# Design review: a minibinder for a Streptomyces discoidin domain-containing protein

The target was a discoidin domain-containing protein from an unclassified Streptomyces.

Target sequence, possibly a single domain of the protein: MKGTSGADAGGSSFDVIDPGPELPRTGWTAKASDASQWDAPGNMLDGNSGTRYSSGTGQYDGLWIQVDMGQTQTFNKIVLDVGGSVSDYARSADVYVSTDGTDWTKVSSVADGQRVHLISFPTQTARYIKVVNTGNVARNWWSVAEFNLYN

Starting binder sequence: QSASEKRREYLKNLMLVAKAIQELYKEHPEIEDFFENGPGVSVEYDTKMSPEEVVKYLKKEYKRLKKLQ

This is the structural model for those sequences.
Amino acid sequence: MKGTSGADAGGSSFDVIDPGPELPRTGWTAKASDASQWDAPGNMLDGNSGTRYSSGTGQYDGLWIQVDMGQTQTFNKIVLDVGGSVSDYARSADVYVSTDGTDWTKVSSVADGQRVHLISFPTQTARYIKVVNTGNVARNWWSVAEFNLYN
Amino acid sequence: QSASEKRREYLKNLMLVAKAIQELYKEHPEIEDFFENGPGVSVEYDTKMSPEEVVKYLKKEYKRLKKLQ
């Protein structure tokens, strides 16, 4: 990312965007289209930045992660935290939500991926969220050490 | 300090680290090219490091890995 956040055009070195308190993740489960045998999707929900989901394959358009929040939640922001990996973050992604896990509505399309990626969108009330990687970065896996939602 | 407050402070540090890496890349485009567009080297830093520690570590790792090529 060579551009600026919506708040700071290269002028602040201290204050990044604070998304506020995260939604509690009790009862959440995760799955993915592809996962390495060592880094299961649930690792991105465990509160331990030393564990991660990883794809086990190079990033490709259509690779996805999905979170079932167990019940309807209200939210308008995601943070995808790649952990300590220099390069395993998605460069671009589409975000979908669903109330039933089968009928999906796209709520965001972004191309400003970064190691700690805050994605904002109009407030949603839904049980499921899916993030679809839309880049082709064959040299790197996709990793997510922590996945959080905010309202 | 609550667990939620600790996670938010940790997240702020990670965002500051990410910003410091972007500044490193601005000053050293060759390091950006190596890590982001190169042969797929696997480099990981400790998420508890300060922004300054991460930048120093990445500069050292770049020099080490480049010599191996």

All structures described here were computed models of the complex, and all binding outcomes were predicted from them rather than measured.

## 1. L16M

Binding-wise, the L16M variant was predicted to be impaired relative to the starting design. Leu16, in the binder's first helix, rested against target Val16. Methionine kept that contact and also reached target Phe14, while binder Arg7 picked up packing against target Glu22. These added contacts did not explain the decline. The starting design remained the current lead.

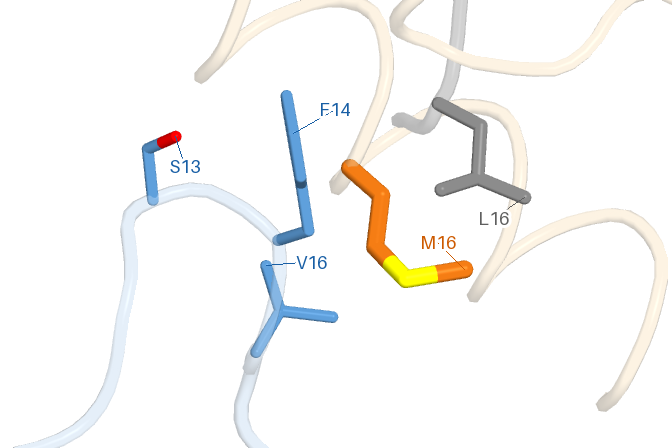
L16M beside target Ser13, Phe14 and Val16, with the old side chain in gray, the new one in orange and target residues in blue. The close-ups each come from a single predicted structure, whose polar contacts are dashed; only those that persist from model to model count as bonds in the text.

## 2. R7M

With R7M in the binder, predicted affinity rose sharply. Arg7, in the first helix, had formed a salt bridge with target Glu22 but also lay near the positive charge of target Arg25. Methionine instead packed against target Glu22, Glu146 and Asn148. Nearby, binder Tyr10 moved its hydrogen bond from target Ser49 to Asp81, and both it and binder Leu11 settled against that aspartate.

A flexible, neutral side chain probably relieved the repulsion while fitting the surface well enough to outweigh the lost salt bridge. This candidate became the current lead.

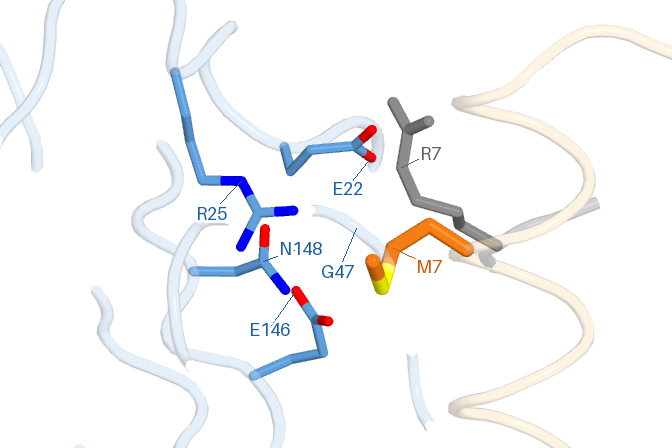
R7M with target Glu22, Arg25, Gly47, Glu146 and Asn148.

## 3. E44I

Predicted binding after E44I was greatly reduced. In the binder's loop, Glu44 had paired with target Arg52 and lain against target Ser85. The isoleucine candidate could not be placed reliably on the target, so its contacts were unknown. A branched hydrocarbon cannot replace a charge pair, which suggested that the salt bridge helped anchor the loop. Glu44 was retained.

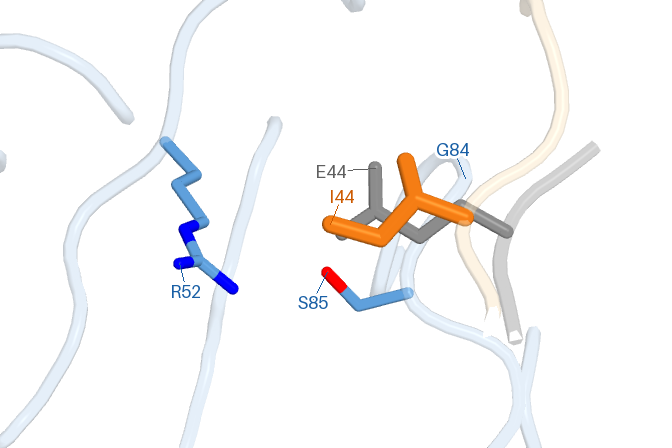
E44I with target Arg52, Gly84 and Ser85.

## 4. F35Y

For modelled binding, F35Y was very harmful. Phe35, in the binder's second helix, had pressed against target Val86 and made a backbone hydrogen bond to target Ser87. With tyrosine, no dependable bound arrangement emerged. Its extra hydroxyl may have lacked room or a polar partner in this nonpolar contact. The substitution was dropped.

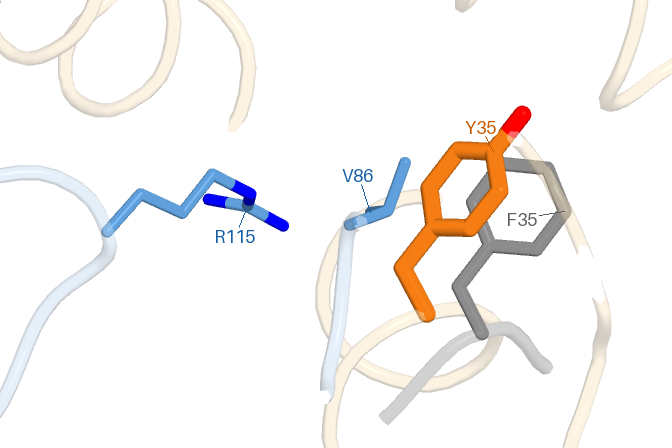
F35Y with target Val86 and Arg115.

## 5. T47I

The T47I variant was predicted to bind far more weakly than the current lead. Binder Thr47, in the loop, had sat against target Gly83, whereas isoleucine only grazed target Ser49. A new backbone hydrogen bond between binder Asn37 and target Arg139 did not compensate. The smaller, polar threonine appeared better suited to these glycine and serine loops, and it stayed.

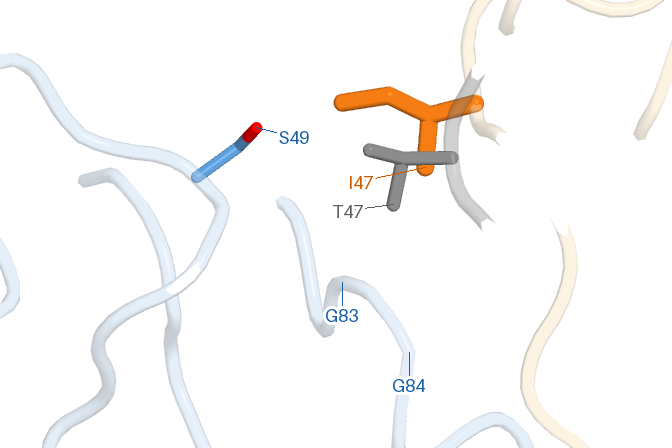
T47I with target Ser49, Gly83 and Gly84.

## 6. L11D

When the binder carried L11D, its expected affinity fell steeply. Leu11, in the first helix, had packed against target Val79 and Asp81, and the aspartate candidate gave no trustworthy complex. The likely cost was twofold: losing nonpolar cover for the valine and bringing a negative charge up against another. The current lead was unchanged.

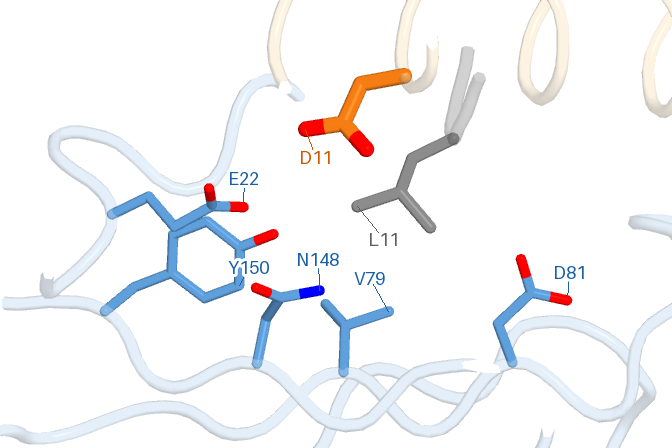
L11D with target Glu22, Val79, Asp81, Asn148 and Tyr150.

## 7. R8Y

Computed binding after R8Y was much reduced. Arg8, in the binder's first helix, had formed a salt bridge with target Asp18. With tyrosine there, the binder's position became uncertain. An uncharged ring presumably could not stand in for a long, positive side chain beside this acidic loop, and Arg8 was kept.

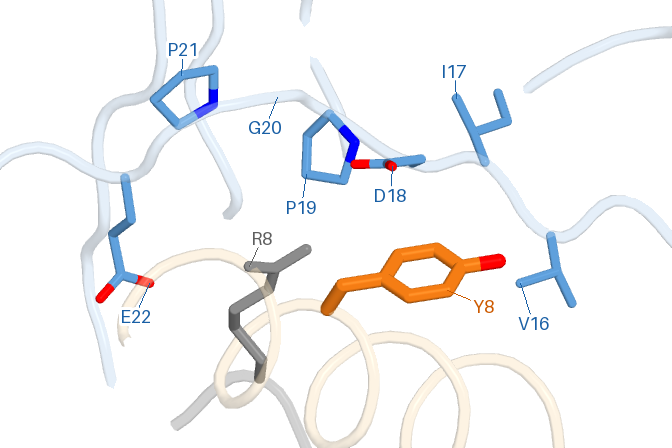
R8Y with the target stretch from Val16 to Glu22, including Asp18.

## 8. L14R

For predicted binding, L14R was beneficial. Leu14, in the binder's first helix, had lain against target Asp81 and Val116. Arginine gave up the valine contact but stayed against Asp81, formed a salt bridge with it, and reached target Gly83 to pack there and hydrogen-bond to its backbone. Binder Arg8 gained contact with target Pro21, while binder Leu11 lost its contact with Asp81.

The gain plausibly came from giving a carboxylate and a backbone group the polar partner that leucine could not provide. This candidate, carrying R7M/L14R, became the current lead.

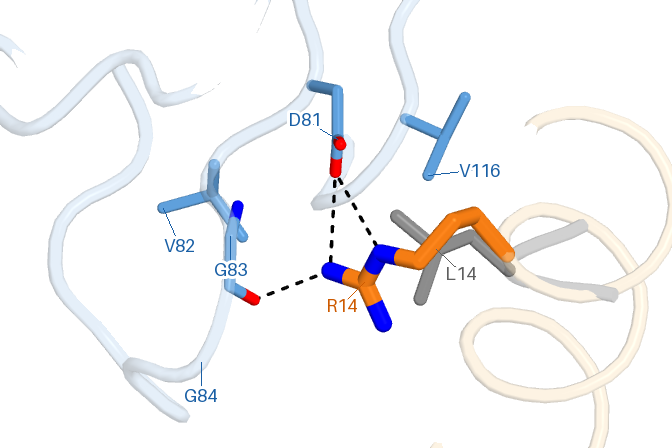
L14R with target Asp81, Val82, Gly83, Gly84 and Val116.

## 9. A18S

Binding-wise, the A18S variant was essentially unchanged in the predictions. Ala18, in the binder's first helix, only brushed target Arg115 and Val116, and serine did the same. Its hydroxyl seemed to have too little reach to engage either residue, and the substitution was not carried forward.

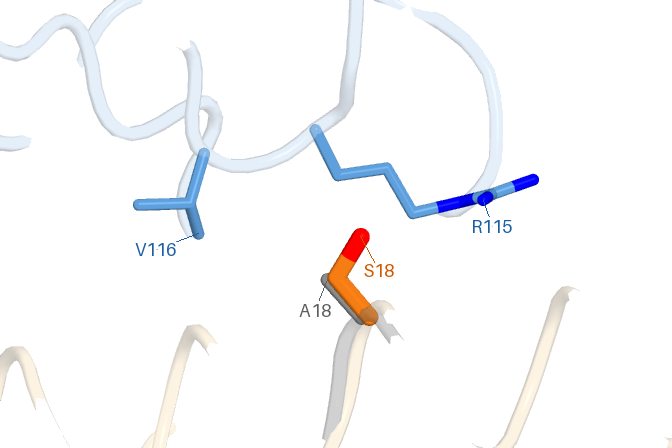
A18S with target Arg115 and Val116.

## 10. S4R

With S4R in the binder, predicted affinity held about steady. Ser4, early in the first helix, had hydrogen-bonded to target Glu22, whereas arginine leaned on target Pro21. Among several accompanying shifts, binder Tyr10 returned its hydrogen bond from target Asp81 to Ser49, binder Leu11 reached target Pro19, and binder Met7 lost target Glu146. Gains and losses apparently balanced, and Ser4 stayed.

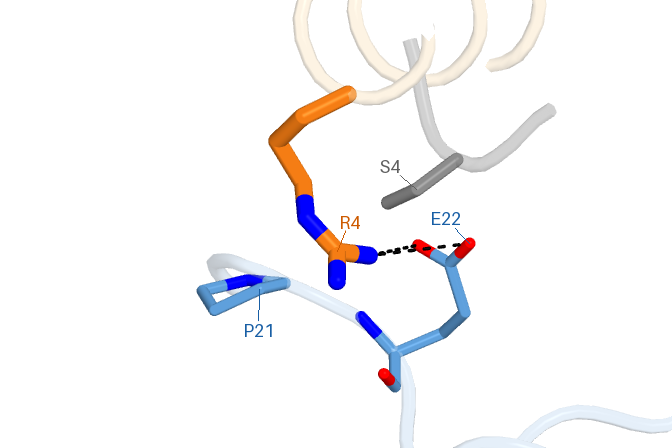
S4R with target Pro21 and Glu22.

## 11. E36R

Modelled binding after E36R was severely reduced. Glu36, in the binder's second helix, had formed salt bridges with target Arg91 and Arg115, a hydrogen bond to Ser87 and a backbone hydrogen bond to Arg139. Arginine kept the last of these and found new hydrogen bonds, including to target Tyr89 and the Gly113 backbone. However, it lost the salt bridges and put a positive charge beside Arg91. Charge matching at this basic patch probably mattered more than the added bonds. The candidate was set aside.

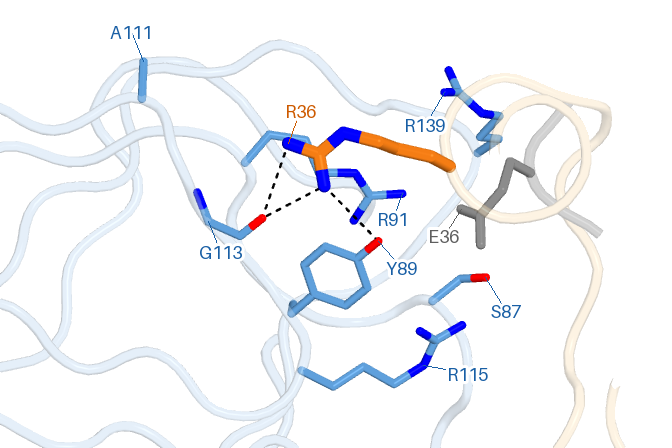
E36R with target residues including Ser87, Tyr89, Arg91, Gly113, Arg115 and Arg139.

## 12. M15I

For predicted binding, M15I was of little consequence. Met15, in the binder's first helix, had touched target Val16 and Val116. Isoleucine kept Val116 and exchanged Val16 for Phe14, and binder Leu16 also lost contact with target Val16. This hydrophobic patch seemed to accept either shape. The current lead kept methionine.

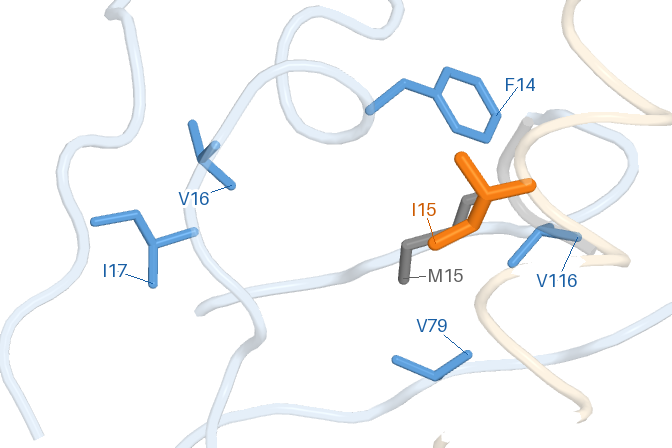
M15I with target Phe14, Val16, Ile17, Val79 and Val116.

## 13. Y25Q

The Y25Q variant was badly impaired in computed binding. Tyr25, in the binder's first helix, made only glancing contact with target Val86 and Arg115, yet the glutamine candidate had no reliable placement. Such light contacts did not account for the loss. The ring may have supported the binder's own fold, and it was retained.

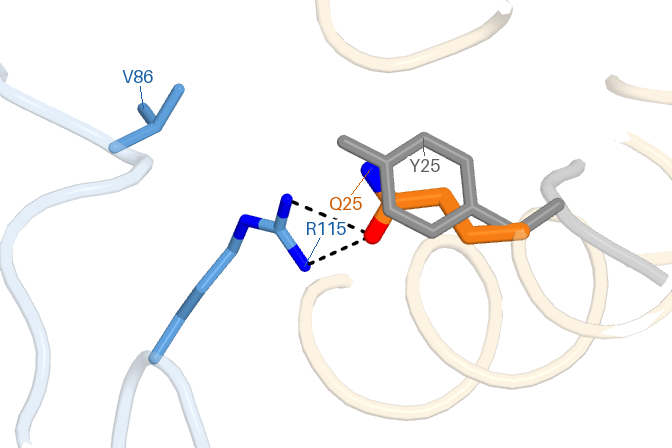
Y25Q with target Val86 and Arg115.

## 14. E23S

When the binder carried E23S, its expected affinity stayed roughly level. Glu23, in the first helix, had only skimmed target Phe14, and serine made no persistent contact with the target. The glutamate appeared to contribute little, and the current lead stood.

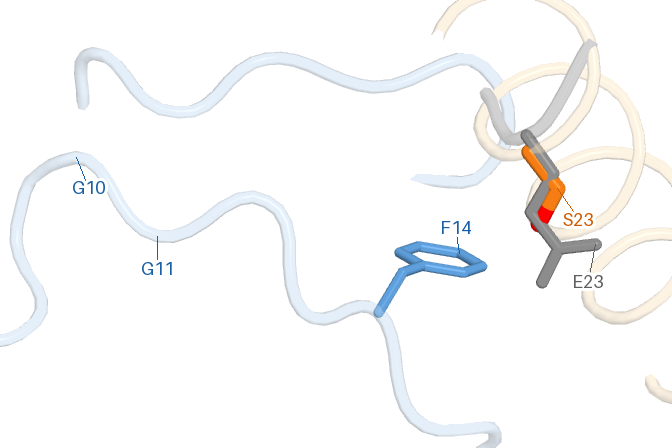
E23S with target Gly10, Gly11 and Phe14.

## 15. Y45E

Predicted binding after Y45E was far weaker. Tyr45, in the binder's loop, had packed against target Gly84 and Val86 and shared a main-chain hydrogen bond with Gly84. Glutamate kept that bond and the valine contact, and added a salt bridge to target Arg115. It lost the packing on Gly84, however. Among other shifts, binder Val43 lost its main-chain bond to target Val86, and binder Arg14 its packing on target Gly83.

Drawing a carboxylate out of water here may have cost more than the salt bridge returned, though the contacts alone did not settle the cause. The substitution was not kept.

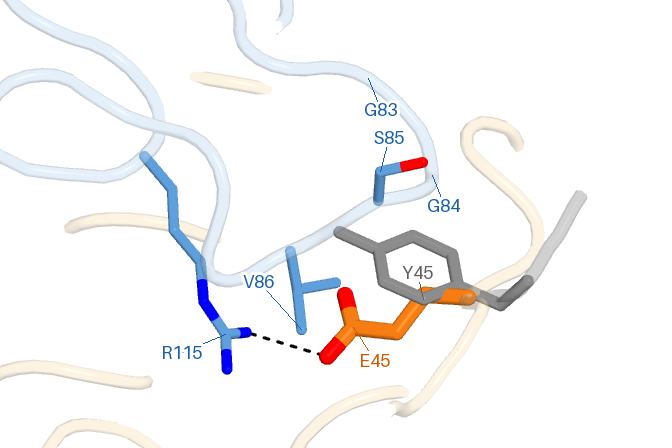
Y45E with target Gly83, Gly84, Ser85, Val86 and Arg115.

## 16. L58F

For modelled binding, L58F made little difference. Leu58, in the binder's third helix, touched target Val86, as did phenylalanine. Binder Ile21 also reached that valine, and binder Glu44 gained a hydrogen bond to target Ser85. There seemed to be room for the ring but no benefit from it, so Leu58 remained.

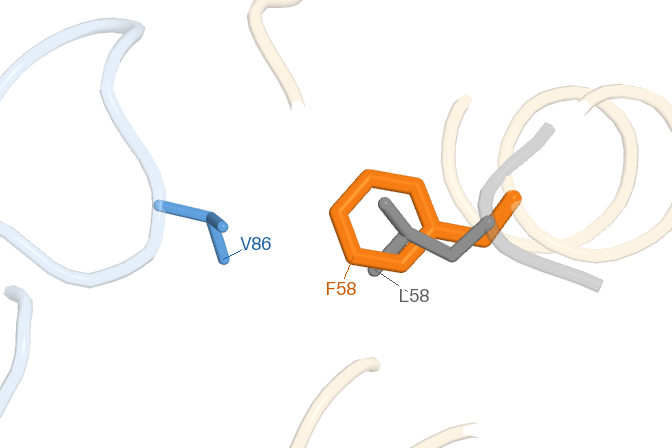
L58F with target Val86.

## 17. E36K/N37L/Y45F

Binding-wise, the E36K/N37L/Y45F variant was predicted to be heavily impaired. In the binder's second helix, Lys36 lost the glutamate's hydrogen bonds and its salt bridges to target Arg91 and Arg115, and scarcely reached Arg91. Binder Leu37, like the asparagine before it, only grazed target Arg139. In the loop, binder Phe45 kept the main-chain bond to target Gly84 and the contact with Val86, but no longer packed against the glycine.

The charge reversal was the likeliest cause, given E36R, but none of these substitutions was tested alone. None was carried forward.

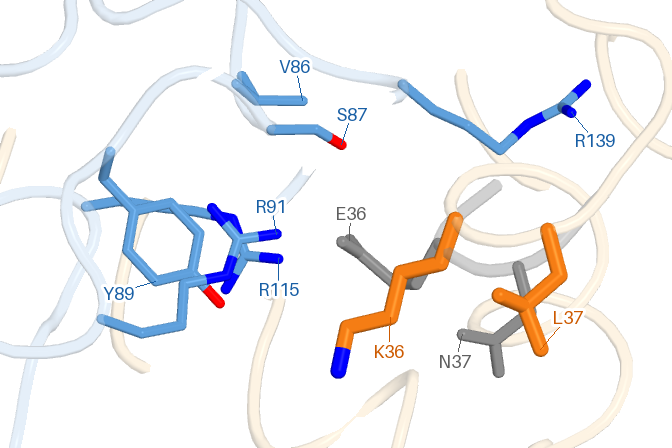
E36K/N37L with target Val86, Ser87, Tyr89, Arg91, Arg115 and Arg139.

## 18. A18D/E23K/Y45A

With A18D/E23K/Y45A in the binder, predicted affinity rose. Where alanine had hardly reached the target, binder Asp18 packed against target Arg115 and Val116, hydrogen-bonded to their backbones and formed a salt bridge with the arginine. Farther along the first helix, binder Lys23 only skimmed target Phe14, as glutamate had.

In the loop, binder Ala45 lost the tyrosine's packing but preserved the main-chain bond to target Gly84. Binder Val43 let go of target Val86, while binder Ile21 came against it. Binder Glu44 traded packing on target Ser85 for a hydrogen bond to it and contact with Gly84.

The new aspartate offered the most plausible explanation, but no candidate isolated its effect, so the gain belonged to the combination. All three substitutions entered the current lead.

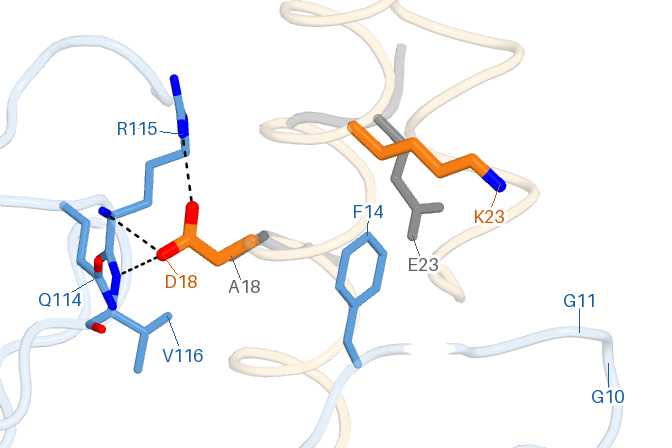
A18D/E23K with target Gly10, Gly11, Phe14, Gln114, Arg115 and Val116.

## The final design

The best design overall carried R7M/L14R/A18D/E23K/Y45A. It was predicted to bind far better than the starting design, and its interface was modelled with confidence.

Final binder sequence: QSASEKMREYLKNRMLVDKAIQKLYKEHPEIEDFFENGPGVSVEADTKMSPEEVVKYLKKEYKRLKKLQ

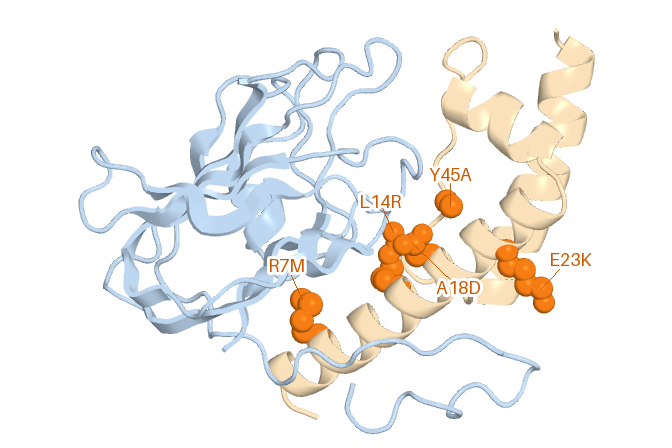
The whole final complex, with the target in pale blue, the binder in pale orange and side chains that differ from the start as orange spheres.

## What the predictions favored

Along the binder's first helix, the predictions favored neutral methionine at position 7 near target Arg25, and arginines at 8 and 14 facing target Asp18 and Asp81. Nonpolar side chains suited positions 11, 15 and 16, with methionine or isoleucine accepted at 15 and leucine preferred to methionine at 16.

The target's basic residues were best met by acids: binder Glu36 for target Arg91 and Arg115, binder Glu44 for target Arg52 and, probably, binder Asp18 for target Arg115. Binder Tyr25, Phe35 and Thr47 were also worth preserving. Position 45 held its main-chain bond to target Gly84 with every side chain tried, and alanine sufficed there in the final combination. Positions 4, 23 and 58 tolerated the substitutions tested.

The predictions argued against a positive charge at binder position 7 or 36, a negative charge at 11 or 45, and the uncharged replacements tried at 8 and 44. They also disfavored glutamine at 25, tyrosine at 35 and isoleucine at 47.